Q: The target is bacterial tRNA 2-thiouridine synthesizing protein A, with this sequence: MKHFLDITRETCPMTFVKVKLKLAQINKGEQLEVLLNEGEPLENVPRSCEEQGFKVLSNEPTDEEGKHMLVIEK

The starting antibody Fv is: VH: EVQLQQSGPELVKPGASVKISCKASGYISKYAMMNWVKQSPEKSLEWIGEMLLEEEYITYNQNFKAKATLTVDQSSSTAYMQLKSLTSEDSAVYYCARMVLRRVGGNYYSMDVWGTGTTVTVSS VL: DIQMTQSPASLSASVGATVTITCRTSENINNKLAWYQQRQGKSPQLLVYAASNLEDGVPSRFSGSGSGTQYSLKINSLQSEDVARYYCQHSYRFPDTFGGGTQLEIK

Computed backbone of the complex, before any changes:
């Protein structure tokens, strides 16, 4: 099952906080797509996810300049 | 077609609380969020906050965190906003509005459906 | 917070005229801008999203344009039913903010 979260309107520290809250609401083995901005979120969110034991499955630029789609497995 | 029917006008005394309802009829996509907006008597608009009808994912404008509480009853597709410790500065028309995500070469949000409005008058 | 400076605050024009309302933002909002119309005693209605996309059902005499920090709403061939208050709004990052509004009248 694949879930979606847009954090492009958030700023630090709420970027990873909201990702973590969303991951807590989904089941193990489910995936979360995260739309995020380049810069601090792109540097911090994937690293913080891996540090907490989540798998980062992909991290791709999108059609919108300055935005990435991150896929995380719980 | 989505319509947002709000509860009727409120005349209340200072210090009271009021709970405004916003009932959605029709289809609500999983990307839509319910927003709340205050319109002052001077016609300025202020964004209060945003929530999903399906979850506890709420973002408040910091100016309203101590004033407003957003909730939802998913079974009735009804969003609520409670305003507490009312003063004359809270006298306004309050709108709910559906915020939708459109993907047109990027991700764009807009309030495409607005509720009927609820006038709150705080008397002295 | 992102400041939205809307101008003019009010304007008056004849039926058939072309009018332009501007919205200037304190930082680049990447076309994350919408325009709303509010007729007297009614709820706001969406006119334009993503800076330039006309919402379904809105007359083609309305158009949005701009980028970066400067955006405009243009009304060609002004009609009496266009008497309303107009607002710009960004959704680039929280909190969303609105312009101060523009009151349009027919002279």
């Amino acid at each position: 099952m694949k879930h979606f979260l847009d954090i492009t309107r958030e700023t630090c520290p709420m970027t990873f906080v909201k990702v973590k809250l969303k991951l807590a609401q989904i089941n193990k083995g489910e995936q979360l797509e995260v739309l995020l901005n380049e810069g601090e979120p792109l540097e911090n969110v994937p690293r913080s996810c891996e540090e907490q034991g989540f798998k980062v499955l992909s991290n791709e630029p999108t059609d919108e300049e300055g935005k990435h789609m991150l896929v995380i497995e719980k | 077609e989505v319509q947002l029917q709000q509860s009727g006008p409120e005349l209340v005394k200072p210090g009271a609380s009021v709970k405004i309802s916003c009932k959605a009829s029709g289809y609500i996509s999983k990307y839509a969020m319910m927003n709340w907006v205050k319109q002052s008597p001077e016609k300025s608009l202020e964004w209060i906050g945003e929530m999903l009808l399906e979850e506890e994912y709420i973002t408040y404008n910091q100016n309203f965190k101590a004033k407003a509480t957003l909730t939802v009853d998913q079974s009735s597709s009804t969003a609520y906003m409670q305003l507490k410790s009312l003063t004359s500065e809270d006298s306004a028309v309050y709108y709910c509005a559906r915020m939708v995500l459109r993907r047109v070469g990027g991700n764009y949000y807009s309030m495409d459906v607005w509720g009927t409005g609820t006038t709150v008058t705080v008397s002295s | 917070d992102i400041q939205m400076t809307q101008s003019p605050a009010s304007l008056s024009a004849s039926v058939g005229a072309t009018v332009t309302i501007t919205c200037r933002t304190s930082e680049n909002i990447n076309n994350k801008l919408a325009w709303y119309q509010q007729r007297q005693g009614k709820s706001p209605q969406l006119l334009v999203y993503a800076a330039s996309n006309l919402e379904d059902g809105v007359p083609s005499r309305f158009s949005g344009s701009g980028s970066g920090t400067q955006y405009s709403l243009k009304i060609n061939s002004l009609q009496s039913e266009d008497v309303a208050r107009y607002y710009c709004q960004h959704s680039y990052r929280f909190p969303d903010t609105f312009g101060g509004g523009t009151q349009l009248e027919i002279k």

Where do they meet?

A: The target site spans strands (F4, D6, L35), loops (T8 to E10, T62 to E64) and a helical face (K18, K22). Binder residues are marked VH or VL and numbered sequentially along each chain; unmarked residues are the target's. Each round starts from the parent sequence, the best design so far. All structures, and all gains, losses and ties, are computed rather than measured.

Q: Does binding get worse or better with VH N107H?

A: Better, by prediction, so it enters the parent sequence. At this CDR-H3 position, histidine lies against L35 and makes a backbone hydrogen bond to E64, just as asparagine does. The unchanged contacts don't explain the gain, though a flat ring may suit the leucine better than a small amide.

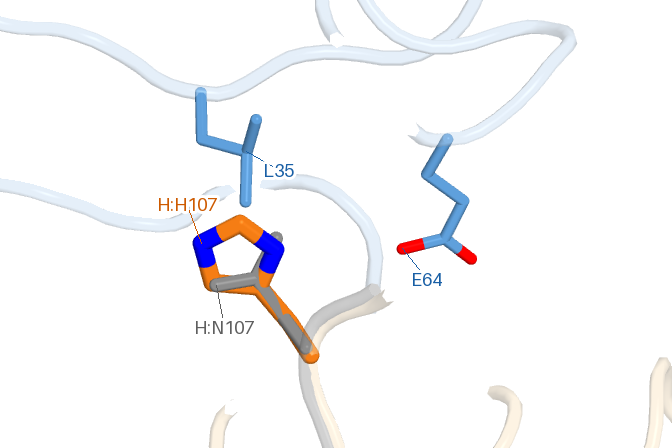
VH N107H beside L35 and E64, with the old side chain gray, the new one orange and target residues blue. Each close-up shows one of several predicted models, with close polar atoms joined by dashes; the text counts only contacts that most of the models share.

Q: Does combining VH E55H, VH Y57F, VH T59H and VL F94T help or hurt?

A: It is predicted to hurt, and the binder sits differently. In CDR-H2, VH H55 rests on F4 instead of pairing with K22, VH F57 shifts from L5 and K18 to F4, L5 and D6, and VH H59 loses the hydrogen bond to K18. In CDR-L3, VL T94 only grazes R9, giving up the packing on R9 and E10 and a backbone hydrogen bond. No single mutation can be blamed.

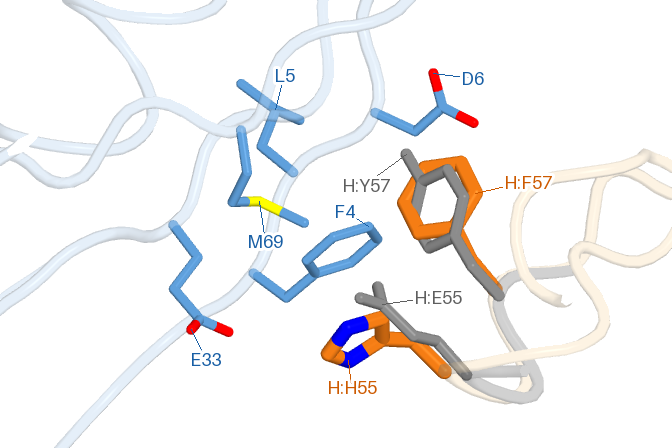
VH Y57F and E55H near F4, L5 and D6, with the old binder laid onto the new pose.

Q: Is binding diminished with VH E55Q?

A: No, it is undiminished in the model, and the parent sequence stays. Neutral glutamine gives up the salt bridge to K22 but lies against K22 and Q25, while VH Y57 picks up L21. That salt bridge seems replaceable.

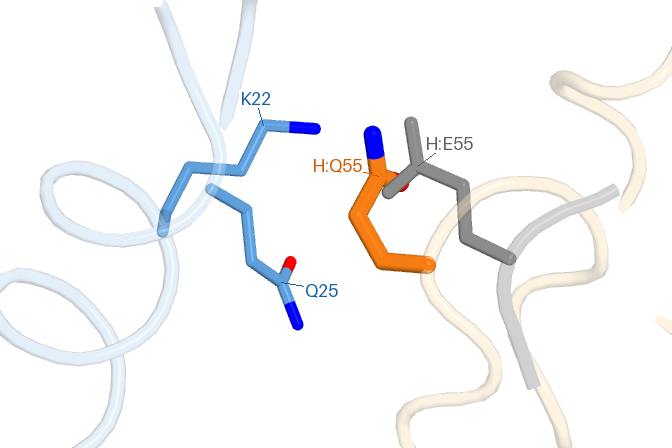
VH E55Q with K22 and Q25.

Q: Is the VH Y109D variant a stronger binder than the parent sequence?

A: No, it is predicted to be far weaker, with no reliable pose. This CDR-H3 tyrosine hydrogen-bonds to D6 and packs against D6 and R9. Aspartate removes the ring and would bring negative charge toward D6, either of which could be costly.

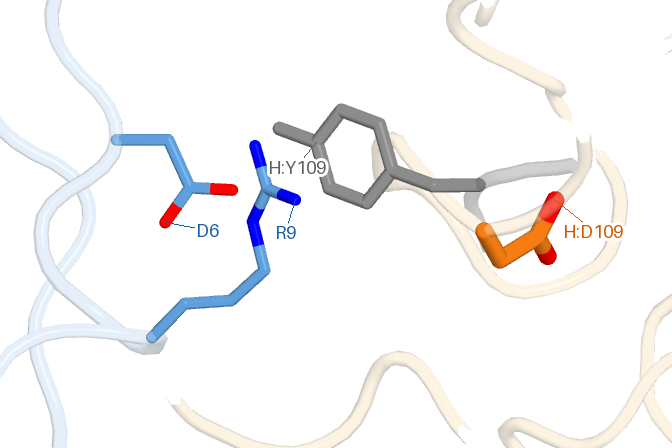
VH Y109D near D6 and R9, with the variant laid onto the earlier design's pose.

Q: Tell me what VH Y109E does to affinity.

A: It sharply lowers predicted affinity, again leaving the pose uncertain. A longer acid is no rescue, even with positive R9 nearby. The spot appears to need tyrosine's broad ring, its hydrogen bond to D6, or both.

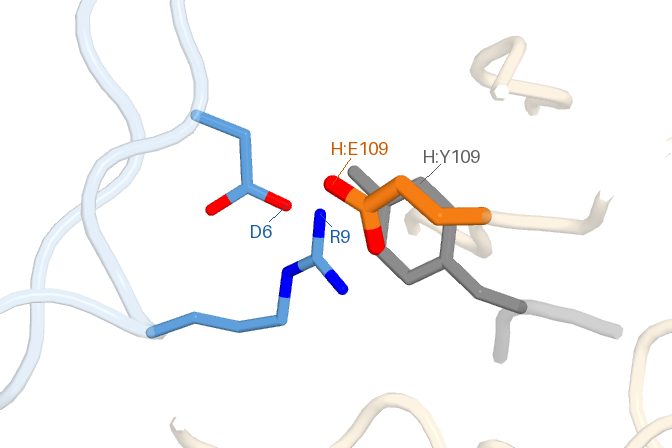
VH Y109E with D6 and R9.

Q: True or false: VH M99D strengthens binding.

A: False; computed binding is essentially unchanged, so methionine stays. Both side chains merely brush R9 from CDR-H3, and the acid forms no salt bridge with it. Elsewhere, VH R103 pairs with D63, without net benefit.

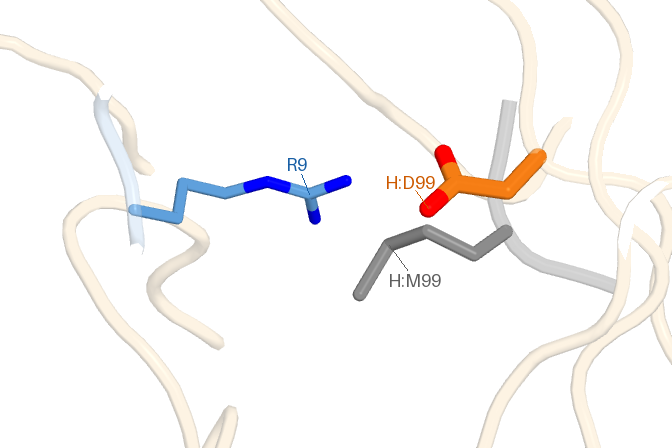
VH M99D with R9.

Q: Does binding get worse or better with VL Y92W?

A: Most likely neither, and it is not kept. This CDR-L3 tyrosine skims T8 and R9, and tryptophan adds only a glancing touch on K67. Salt bridges appear from VH R103 to D63 and VL D96 to R9, along with a hydrogen bond from VH H107 to E64, yet extra contacts need not mean a better design.

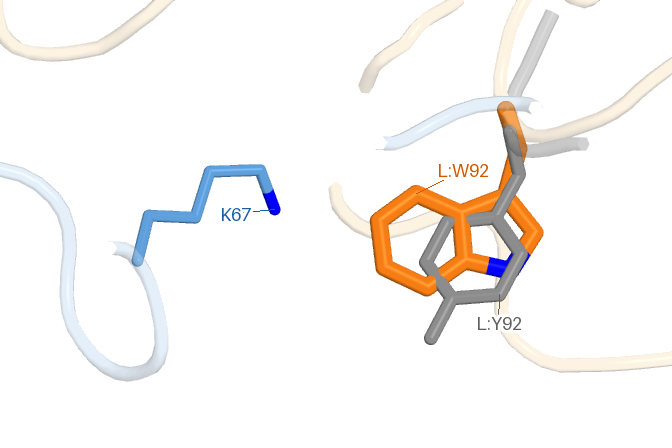
VL Y92W with K67.

Q: Does VH E55R help or hurt?

A: Neither, the prediction says, so it is dropped. The binder adopts another pose, where arginine packs on F4 and pairs with E33 in place of glutamate's bridge to K22. Finding a new partner may offset the charge reversal.

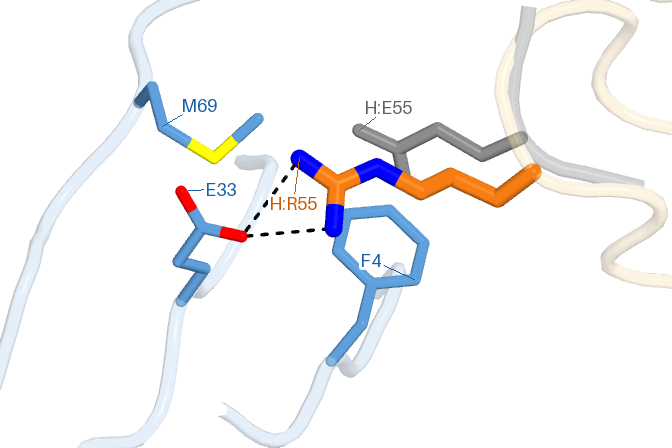
VH E55R near F4, E33 and M69, with the old binder laid onto the new pose.

Q: Is binding diminished with VL F94R?

A: Yes, predicted binding is diminished, and no dependable pose emerges. Phenylalanine lies against R9 and E10 while its backbone hydrogen-bonds to that of R9. Its ring may brace this arrangement, whereas arginine is flexible and would put positive charge near R9.

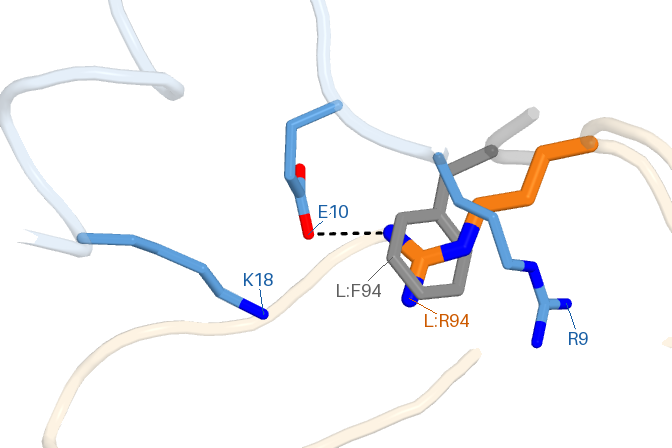
VL F94R with R9, E10 and K18.

Q: Is the VH E55D variant a stronger binder than the parent sequence?

A: Yes, it is modelled as stronger and is carried forward. The shorter acid rests against Q25, and neighbouring VH E54 takes over the salt bridge to K22. VH Y57 gains L21, while VH T59 loses its hydrogen bond to K18. The benefit may come from how the whole loop settles against the helix.

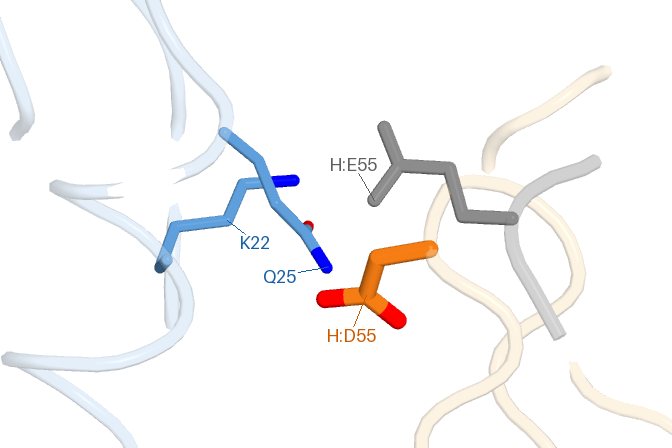
VH E55D with K22 and Q25.

Q: Tell me what VL N30T does to affinity.

A: It leaves predicted affinity unchanged and is not adopted. This CDR-L1 residue trades a faint touch on K67 for one on E64. At the rim, one small polar side chain seems as good as the other.

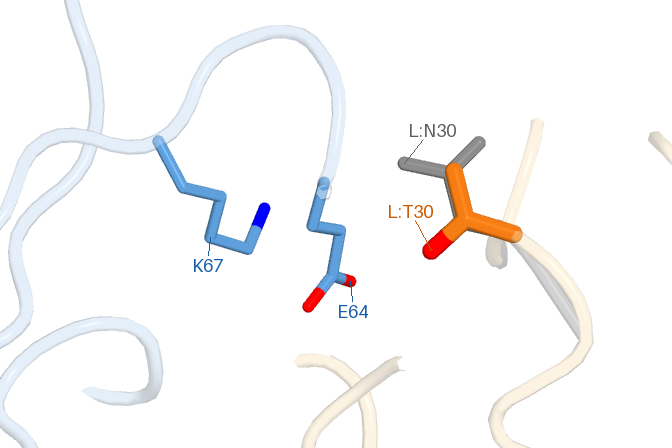
VL N30T with E64 and K67.

Q: True or false: VH E54R strengthens binding.

A: False; binding is expected to weaken. The CDR-H2 glutamate's salt bridge to K22 gives way to two positive charges close together, so repulsion is a plausible cause.

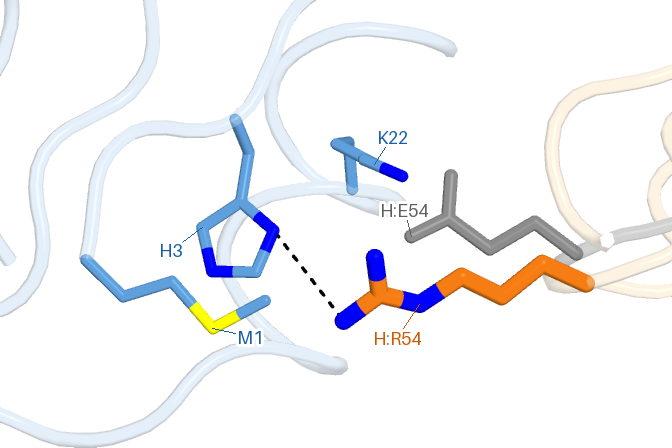
VH E54R with M1, H3 and K22.

Q: Does binding get worse or better with VH H107Y?

A: Better, most likely, and tyrosine joins the parent sequence. It keeps the L35 contact and the backbone bond to E64, and also reaches T62 and M69. The larger ring probably covers this mostly nonpolar patch more fully. VH Y31 gains F4 and VH R103 pairs with D63, although VH E54, VH D55 and VH Y57 let go of K22, Q25 and L21, respectively.

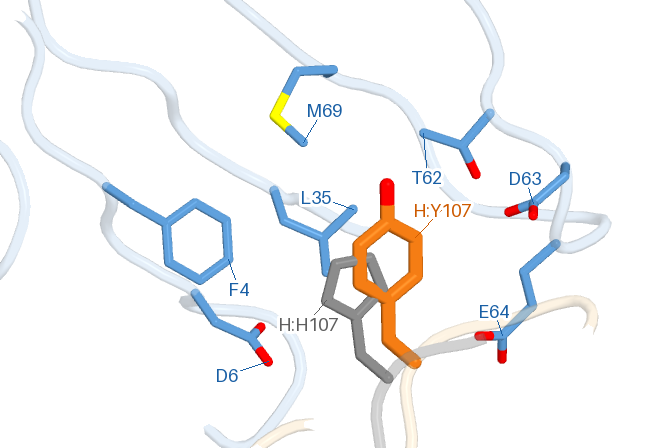
VH H107Y with L35, T62, E64 and M69.

Q: Does VH Y107M help or hurt?

A: It hurts badly in the prediction. Methionine retains L35 and the backbone bond to E64 but exchanges T62 and M69 for F4. The bridge from VH R103 to D63 goes, and the return of VH D55 to Q25 and VH Y57 to L21 does not compensate. Hydrophobicity alone seems insufficient here; a rigid ring appears to matter.

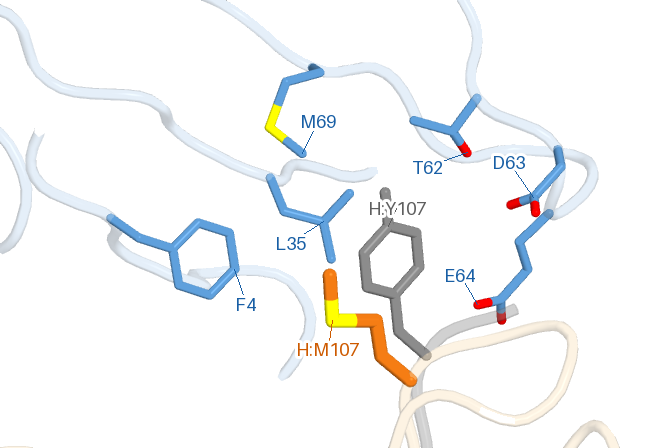
VH Y107M with F4, L35, T62 and M69.

Q: Is binding diminished with VH M33Q?

A: No, computed binding holds level, and the parent sequence stands. Either side chain makes only marginal contact with R9 from CDR-H1. VH T59 regains its hydrogen bond to K18, to no evident advantage.

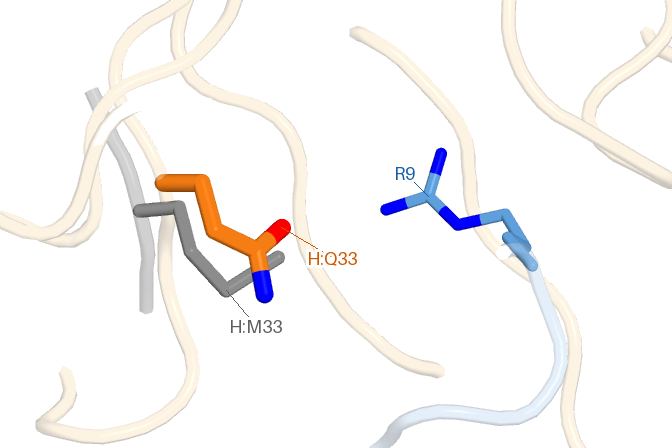
VH M33Q with R9.

Q: Is the VL N53R variant a stronger binder than the parent sequence?

A: No, it is predicted to be equivalent and is set aside. This CDR-L2 position has no lasting contact before or after, so the charge has no partner. Elsewhere, VH Y57 picks up L21.

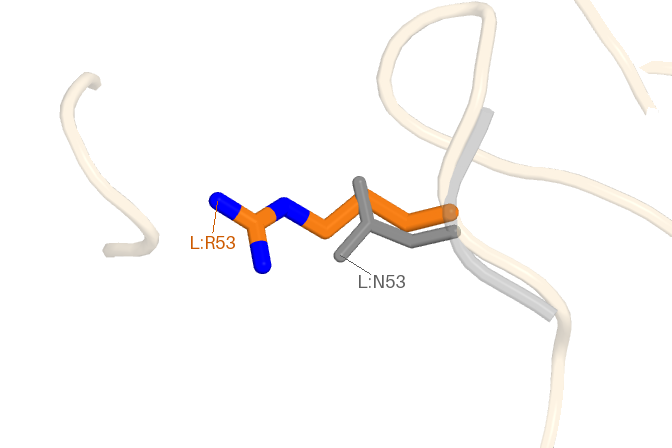
VL N53R, with no target residue close enough to be drawn.

Q: Tell me what VH D55L, T59A, Y107F and Y109K together do to affinity.

A: They greatly lower predicted affinity, and no trustworthy pose remains. In the parent sequence, VH D55 is now modelled pairing with K22, VH T59 grazes E10 and K18, and the tyrosines hold the L35 patch and D6. The set removes an acid and both tyrosine hydroxyls, and puts lysine near R9. Losing VH Y109 is a suspect, given the earlier rounds, but the effects cannot be separated.

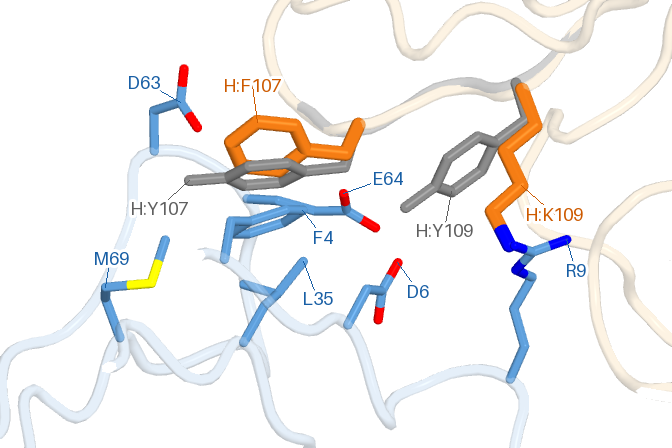
VH Y107F and Y109K near D6, R9, L35 and M69, with the variant laid onto the earlier design's pose.

Q: True or false: combining VH M33Q, L52I, I58V and S110A strengthens binding.

A: True, predicted binding improves, and the set is kept. VH Q33 still just brushes R9, while VH positions 52 and 58 in CDR-H2 and 110 in CDR-H3 have no persistent target contact before or after. Yet VH E54 regains K22, and the VL S91 backbone hydrogen-bonds to R9. The effect may be indirect, through loop shape. VH M33Q is neutral alone, and no one mutation can take the credit.

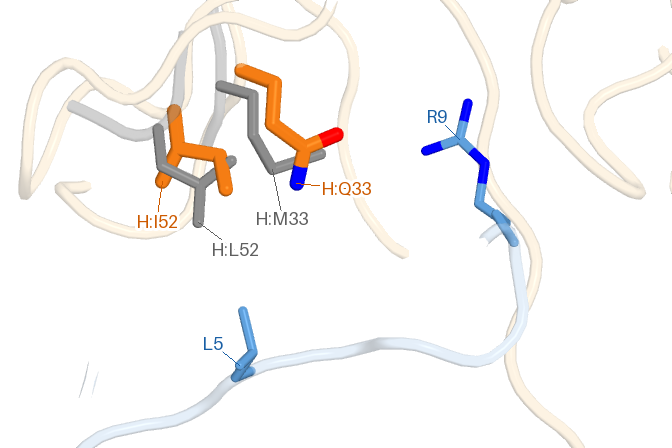
VH M33Q and L52I with L5 and R9.

Q: Which design is best overall?

A: That last one, carrying VH M33Q, L52I, E55D, I58V, N107Y and S110A. It is predicted to bind far better than the start, with a confidently modelled interface. Its sequence is: VH: EVQLQQSGPELVKPGASVKISCKASGYISKYAQMNWVKQSPEKSLEWIGEMILEDEYVTYNQNFKAKATLTVDQSSSTAYMQLKSLTSEDSAVYYCARMVLRRVGGYYYAMDVWGTGTTVTVSS VL: DIQMTQSPASLSASVGATVTITCRTSENINNKLAWYQQRQGKSPQLLVYAASNLEDGVPSRFSGSGSGTQYSLKINSLQSEDVARYYCQHSYRFPDTFGGGTQLEIK

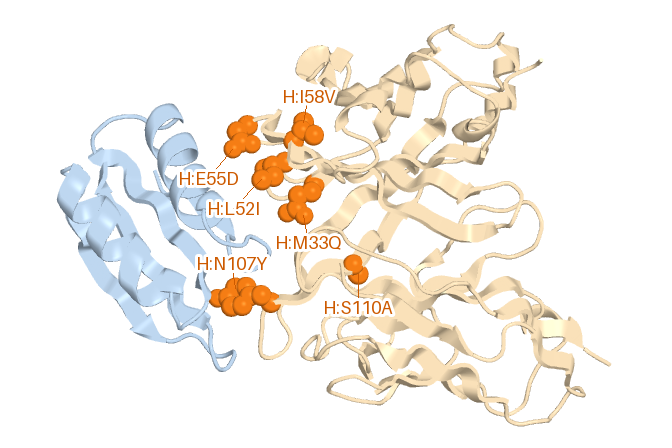
The whole final complex, with the target pale blue, the binder pale orange and side chains that differ from the start as orange spheres.

Q: What does this target want from a binder?

A: The predictions favor aromatic rings at the core: tyrosine at VH 107 over L35, T62 and M69, tyrosine at VH 109 against D6 and R9, and phenylalanine at VL 94 against R9 and E10. In the final model, R9 is also held by salt bridges from VH E50 and VL D96, the backbone of VL S91 and packing from VL R93, though these are not varied.

Around that core, the predictions favor complementary charge: glutamate at VH 54 and aspartate at VH 55 face K22, although position 55 tolerates glutamine or arginine. VH R103 and VL K32 meet the acidic D63 and E64, while VH Y57 and VH L101 pack on K18 and F4.

They argue against acids at VH 109, methionine at VH 107, and arginine at VH 54 or VL 94. Single mutations at positions that only skim or miss the target make little predicted difference.